The target was a HIRAN domain-containing protein from Rhodobacterales, possibly a single domain of it.

Target sequence: MHPLIYSCKLMQTPSDLGRFRLCPGDDLEIGLDDDHVAMLARPRTWASRFVGRGLRPVGRVGSEHEASLRPLVEEGRHMRVRVVNVDGFVDRPEAITISVWVQG

The site combined helical residues with neighboring loops and a strand, and the binder was a 121-residue nanobody.

Starting sequence: EVQLVESGGGLVQPGGSLTLSCAASGSKGPVVAMAWYRQAPGKKRELVAGITRTGVKYYMDSVKGRFTISRDNAKNSVYLQMNSLRAEDTAVYYCTAEYGEPSTGIDQEYWGQGTLVTVSS

This is the structural model for those sequences.
């Protein structure tokens, strides 16, 4: 795998982002949501230890990055999205920074 | 629109019992879990008990053996039987419901307005 995006902030994060308890080193899923490239994660609540949770959008990237990512997502390329940094508190994060890696 | 309505709070003497009830109205699909939280003045909100759609139950240590959570699947309702109540159990109790799939809406966790439980001589 090689880096495609070294560092960028997540945009359009949900108001309940703290329920996901994102930390540096966490992996995120990448897919399409409402016809846009989106980063996805599962909520981390008390029940998550006992039941599976669905993926929800936790943010998007800027338009320049989306243009680069969209073809790769659409063709099903193996990609890795990792949380690099979290500004603020884990239960009330102010900003999330990610990196994106692609295989081949 | 999901709304949670709590009932059953009140004033009770130490050693007494209360049953809290919570009914969820409005549907967003299957409920993943329901739970009771409490918050005493000047303290952080804490999880008291929870029950998953599969029937797994959770209790905080200080209430084990005294509190029992149960649910009525047909009514989307959850109950908290509180026995052997102590002054430290005094708090506002909140019902919560977590919804999972289907992929609708951004808000998948709902909270009631709370019901006050006061344990005093």
């Amino acid at each position: 795998m090689h880096p495609l995006i070294y560092s960028c902030k997540l945009m359009q994060t949900p108001s309940d982002l703290g329920r996901f308890r994102l930390c540096p080193g966490d992996d995120l899923e990448i897919g399409l949501d409402d016809d846009h490239v989106a980063m996805l994660a599962r909520p981390r609540t008390w029940a998550s230890r006992f039941v599976g949770r669905g993926l929800r959008p936790v943010g998007r990237v800027g338009s320049e990055h989306e243009a680069s990512l969209r073809p790769l997502v659409e063709e099903g390329r193996h990609m890795r999205v990792r949380v690099v940094n979290v500004d603020g508190f884990v239960d009330r994060p102010e900003a999330i920074t990610i990196s994106v890696w692609v295989q081949g | 629109e999901v709304q949670l309505v709590e009932s059953g709070g009140g004033l009770v003497q130490p050693g007494g019992s209360l049953t809290l009830s919570c009914a969820a109205s409005g549907s967003k699909g299957p409920v993943v879990a329901m739970a009771w939280y409490r918050q005493a003045p000047g303290k952080k909100r804490e999880l008291v008990a929870g029950i998953t759609r599969t029937g797994v139950k959770y209790y905080m240590d200080s209430v084990k053996g005294r509190f029992t959570i149960s649910r009525d699947n047909a009514k989307n309702s959850v109950y908290l039987q509180m026995n052997s109540l102590r002054a430290e159990d005094t708090a506002v109790y909140y019902c919560t419901a977590e919804y999972g799939e289907p992929s609708t809406g951004i808000d998948q966790e709902y909270w009631g307005q709370g019901t006050l439980v006061t344990v005093s001589s």

All structures and binding outcomes here were computed, not measured. Numbering runs sequentially along each chain and follows no antibody scheme.

At the start, the nanobody's CDR1 and CDR2 loops and framework L47 lay against a hydrophobic patch formed by target W46, F50 and V51. CDR3 reached the more polar target residues T45, R19 and R53. Each variant was built on, and compared with, the best design so far, called the template.

E98R changed a CDR3 glutamate that hydrogen-bonded to target T45 and W46 and formed a salt bridge with target R53. For this variant, predicted binding deteriorated sharply. No reliable pose emerged, plausibly because the swap replaced an attractive charge pair with two arginines.

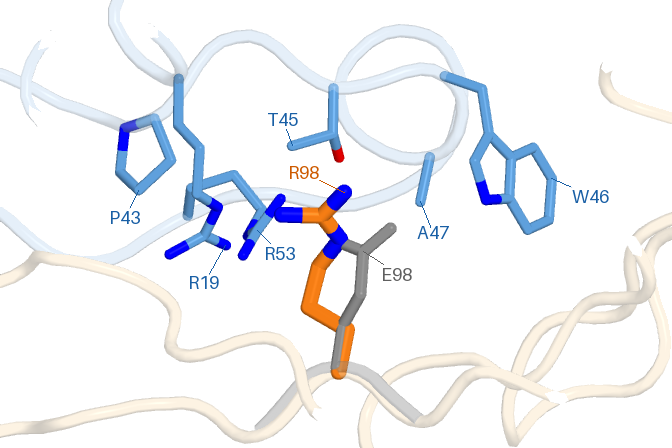
E98R laid onto the earlier pose, with the old side chain gray, the new one orange and target residues, including T45, W46 and R53, blue. Here and below, any dashes link polar atoms that lie close in one sampled model; the discussion ignores those that don't recur across predictions.

I51F+Y99G altered a CDR2 residue that grazed target W46 and a CDR3 residue that grazed target R53. Modelled binding was far worse than the template's, with no convincing placement. Such marginal contacts did not explain the loss, although either residue might have supported the nanobody's own structure.

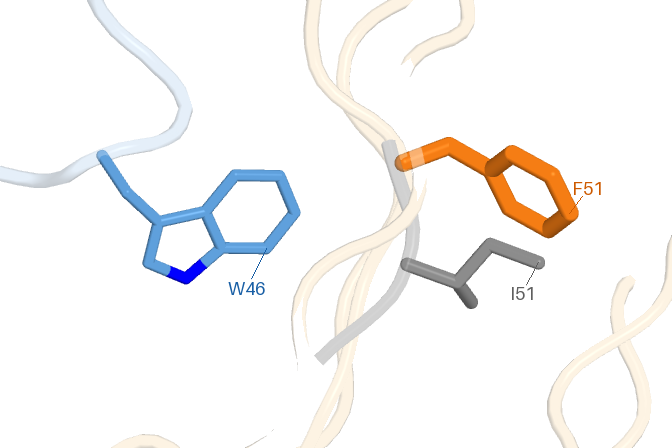
I51F beside target W46.

In T52V+I106E+D107L, the old CDR2 threonine rested on target W46, F50 and V51, while in CDR3, I106 brushed target R56 and D107 had no stable partner. Predicted affinity came out ahead, and this variant became the template. V52 kept the same neighbors, E106 lightly touched target R53 and R56, and L107 settled against target R19, P43 and T45. Binder P102 also gained packing with target V51 and a backbone hydrogen bond to target G54. Added nonpolar contact probably helped, but no single swap could be credited.

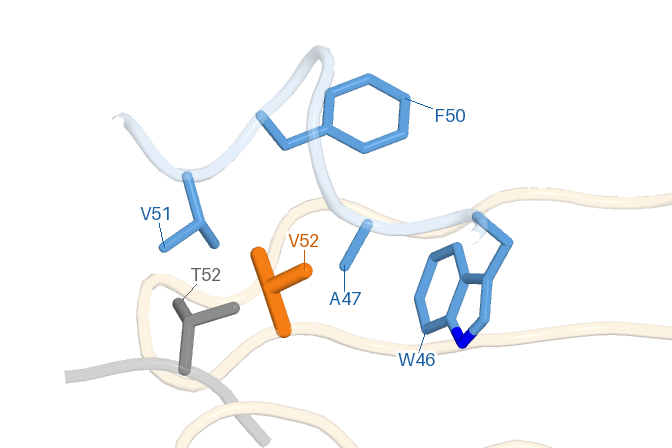
T52V among target W46, A47, F50 and V51.

E98Y+P102G+L107I replaced the salt-bridging glutamate, the proline against target V51 and G54, and the leucine against target R19, P43 and T45. Binding was predicted to deteriorate greatly, and the pose became uncertain. Losing the charge, loosening the loop with glycine, or both could have been responsible.

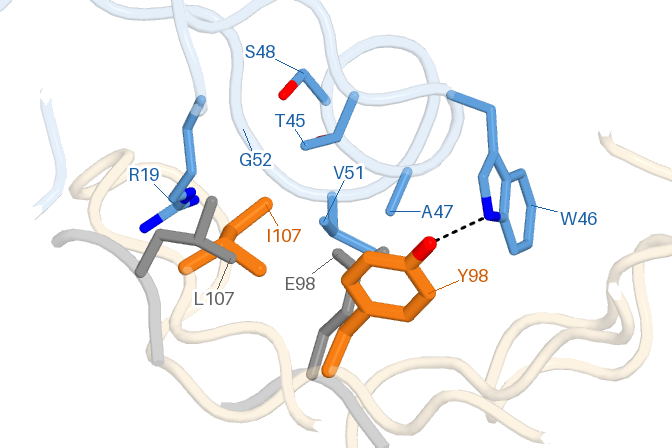
L107I and E98Y with target residues including R19, T45 and W46.

S103E changed a CDR3 serine that only skimmed target G54. Computed binding was on par with the template's, so the swap was not kept. The glutamate stayed equally peripheral. Binder E98 lost its hydrogen bond to target W46, suggesting that this particular bond was dispensable.

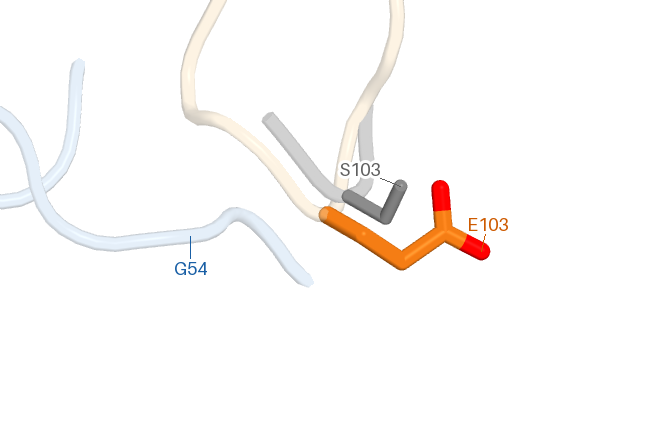
S103E near target G54.

P102I+G105S+E106Y replaced the proline on target V51, a glycine lightly touching target P43, G54 and R56, and the glutamate near target R53 and R56. Predicted affinity came out far behind, with no dependable pose. Proline restricts the backbone and glycine permits unusual turns, so their removal may have reshaped CDR3.

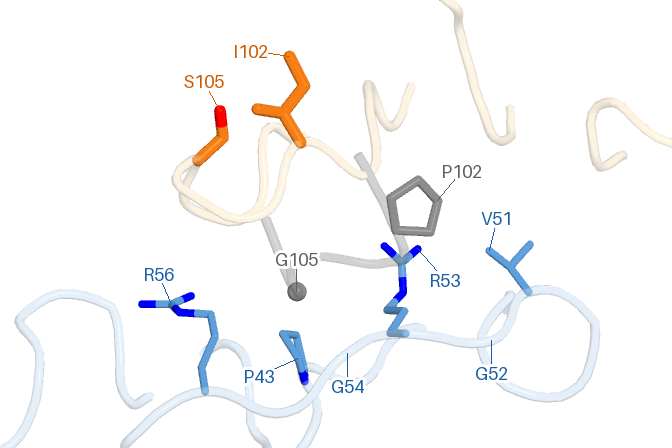
G105S and P102I laid onto the earlier pose, near target P43, V51, G54 and R56.

P102D+E106W again changed the proline on target V51 and the glutamate near the two target arginines. Modelled binding deteriorated severely, and the binder could not be placed with confidence. A charge beside nonpolar V51 and a bulky ring in place of an acid were both plausible causes.

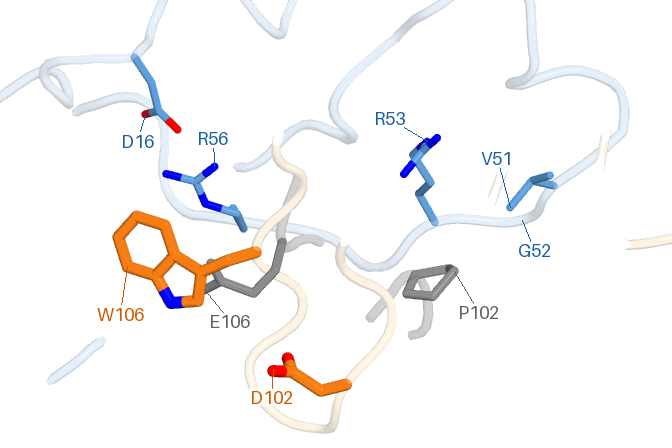
E106W and P102D laid onto the earlier pose, near target D16, V51, R53 and R56.

G50V added a side chain where CDR2 scarcely reached target W46. Predicted binding was better than the template's, and the swap was carried forward. V50 packed against both target W46 and F50, probably filling space that glycine had left empty. The pose shifted: binder L47 moved from W46 to F50, Y58 gained F50, and T96 gained W46, while V52 released W46 and V56 released F50. One small side chain had thus reorganized the packing around both target rings.

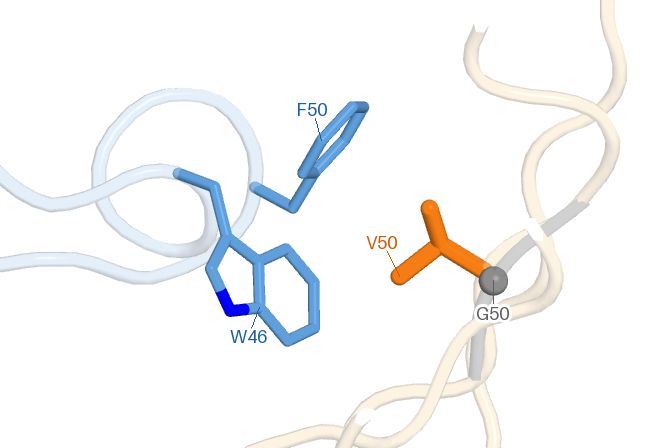
G50V with target W46 and F50, the old binder laid onto the new pose.

V32I+V50G+Y99F changed a CDR1 valine on target V51, the new valine on target W46 and F50, and a tyrosine now without lasting contact. Computed affinity came out behind. I32 still met V51 and F99 remained unengaged, but G50 hardly reached W46 and the surrounding packing partly reverted. Given the effect of G50V alone, its reversal was the likeliest cause.

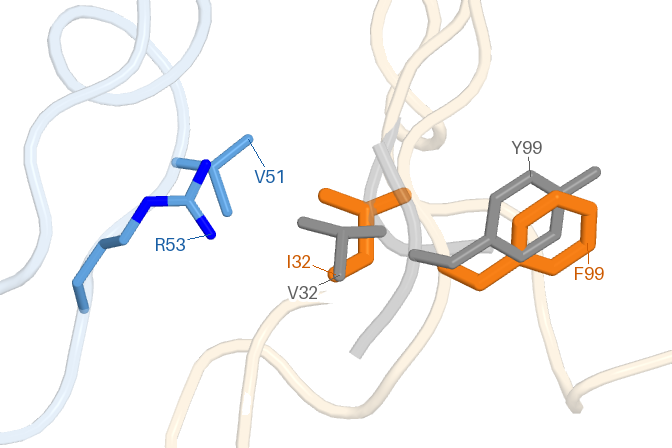
V32I and Y99F with target V51 and R53.

V56K+G100E changed a CDR2 and a CDR3 residue, neither in steady contact with the target. Binding was predicted to improve, and both swaps entered the template. Neither new side chain found a stable partner, so the contacts left this gain unexplained.

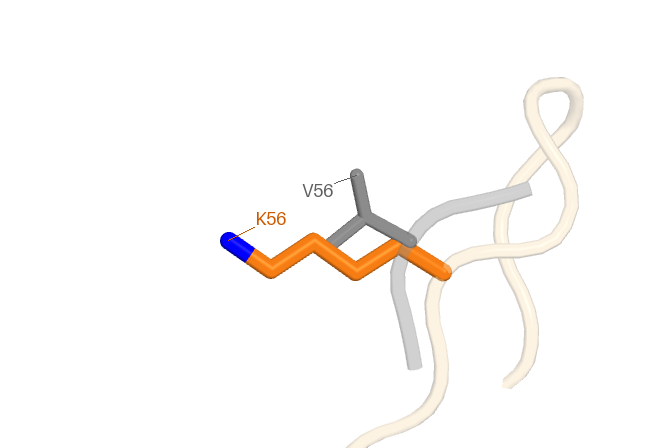
V56K, with no target residue close enough to draw.

K28D+S103E put acids at CDR1 and CDR3 positions that also lacked persistent contacts. Expected binding was on par with that of the template, which was retained. Both acids stayed clear of the target, consistent with their having little effect.

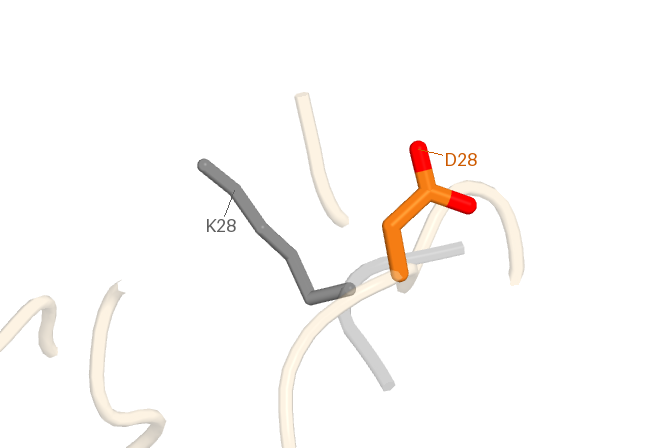
K28D, with no target residue within drawing range.

E106D+L107E changed two residues whose surroundings had by now shifted. Binder E106 hydrogen-bonded to target S15 and lay against the like-charged D16, while L107 made a backbone hydrogen bond with target D16 and packed against P43. Predicted affinity came out far behind. Yet D106 gained a salt bridge with target R56, and E107 one with target R53. Packing on P43 disappeared, as did binder V32's contact with target V51 and binder G105's backbone bond to target R56. The new charge pairs apparently could not repay these losses and the cost of stripping water from another acid.

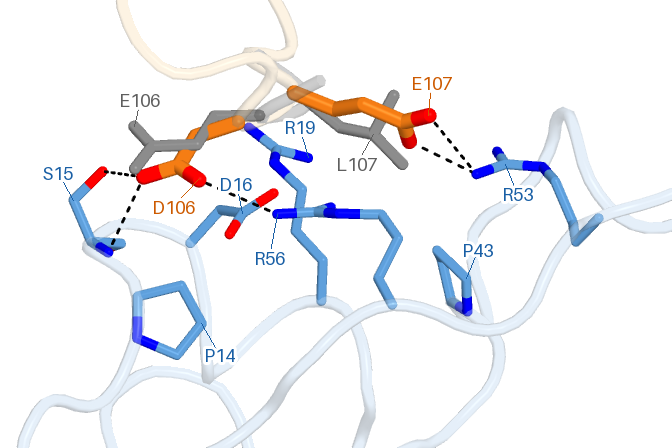
E106D and L107E among target S15, D16, R19, P43, R53 and R56.

Y58P replaced a CDR2 tyrosine resting on target F50. Modelled binding persisted essentially unchanged, and the template stayed. Proline also met F50, suggesting that this contact did not require an aromatic ring.

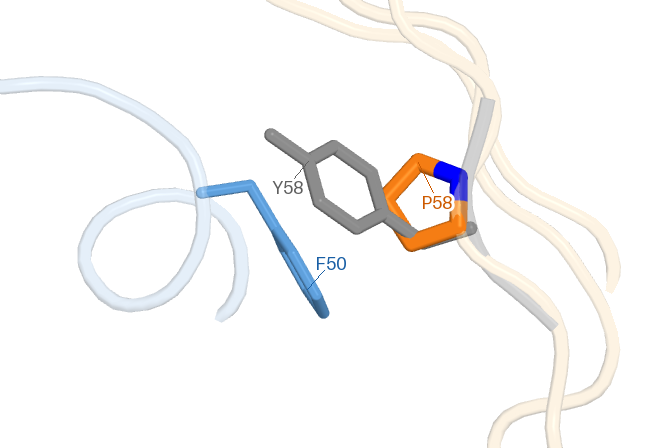
Y58P beside target F50.

E98L+L107Y replaced the glutamate bonded to target T45 and R53 and the leucine on target P43. Predicted binding was far worse than the template's, and no trustworthy pose remained. Leucine could not reproduce the glutamate's polar bonds, though the larger tyrosine may also have interfered.

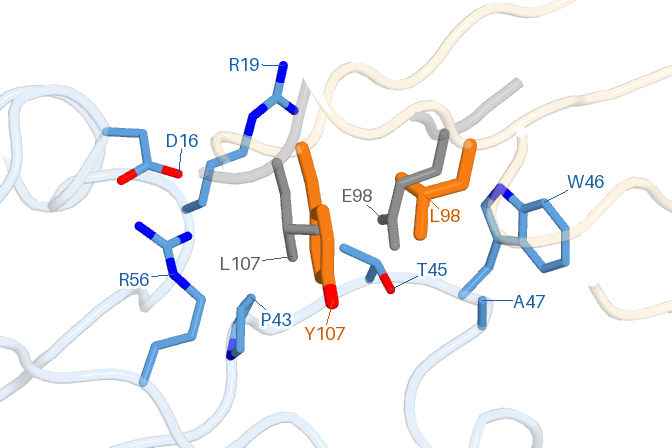
L107Y and E98L with target residues including D16, P43, T45 and W46.

E98W+T104E+L107E changed the same two residues, along with a threonine that grazed target R56. Computed affinity came out far behind, again without a settled pose. Losing the acid at 98 and charging position 107 both echoed earlier setbacks, but their effects could not be separated.

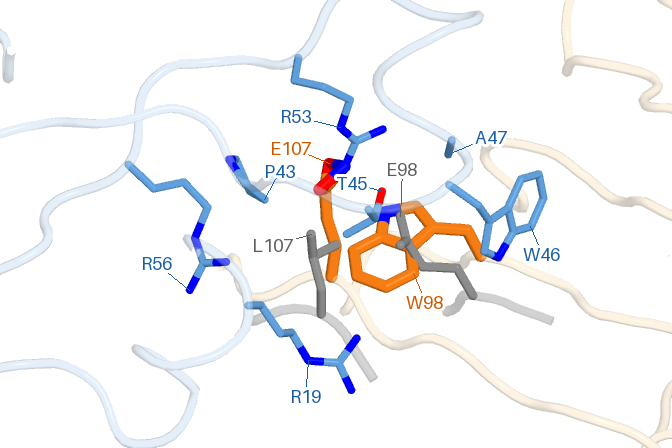
E98W and L107E near target R19, P43, T45, W46 and R53.

A33V enlarged a CDR1 alanine lying against target W46. Binding was predicted to deteriorate. Valine kept W46 and also reached target A47, but binder E109 lost its packing on W46. The extra bulk probably disturbed an already close fit.

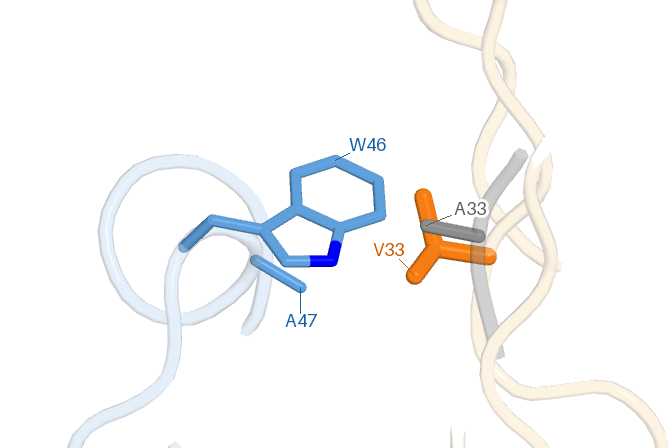
A33V beside target W46 and A47.

A33W+A35L enlarged both CDR1 alanines that touched target W46. Modelled binding was far worse than the template's, with no credible pose. The larger side chains likely occupied the room that the target's tryptophan needed.

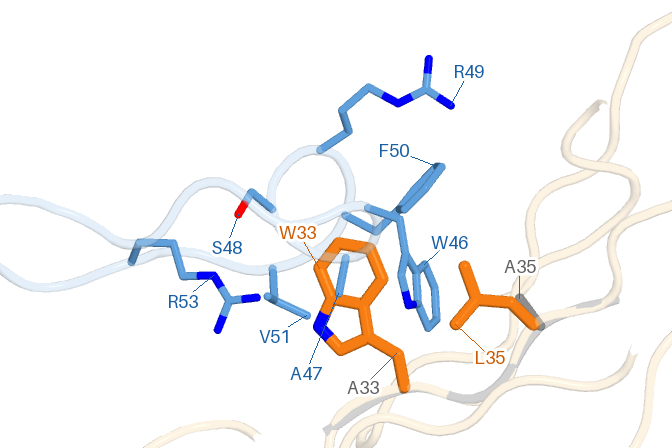
A33W and A35L laid onto the earlier pose, near target W46, A47, F50 and V51.

The best design overall carried G50V+T52V+V56K+G100E+I106E+D107L. Its predicted binding was far better than the starting nanobody's, and its interface was modelled with moderate confidence.

Final sequence: EVQLVESGGGLVQPGGSLTLSCAASGSKGPVVAMAWYRQAPGKKRELVAVIVRTGKKYYMDSVKGRFTISRDNAKNSVYLQMNSLRAEDTAVYYCTAEYEEPSTGELQEYWGQGTLVTVSS

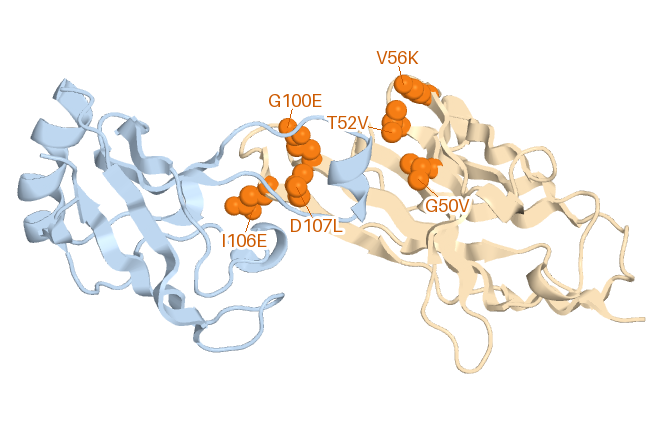
The final complex, with the target pale blue, the binder pale orange and side chains that differ from the start as orange spheres.

The predictions favored a close nonpolar fit around target W46, F50 and V51. On the binder, this meant small alanines at 33 and 35 and valines at 32, 50 and 52, supported by L47, T96 and either tyrosine or proline at 58. Valine at 50 was the only gain traced to a single swap.

In CDR3, they favored glutamate at 98 for target T45 and R53, and leucine at 107 for target P43, with E106 bonding to target S15 and E109 pairing with target R19. K56 and E100 accompanied a gain but had no clear interface role. The predictions argued against added bulk at 33 and, on evidence from combined swaps, against charging 107 or replacing P102 and G105. Every variant that gave up E98 was predicted to bind far worse.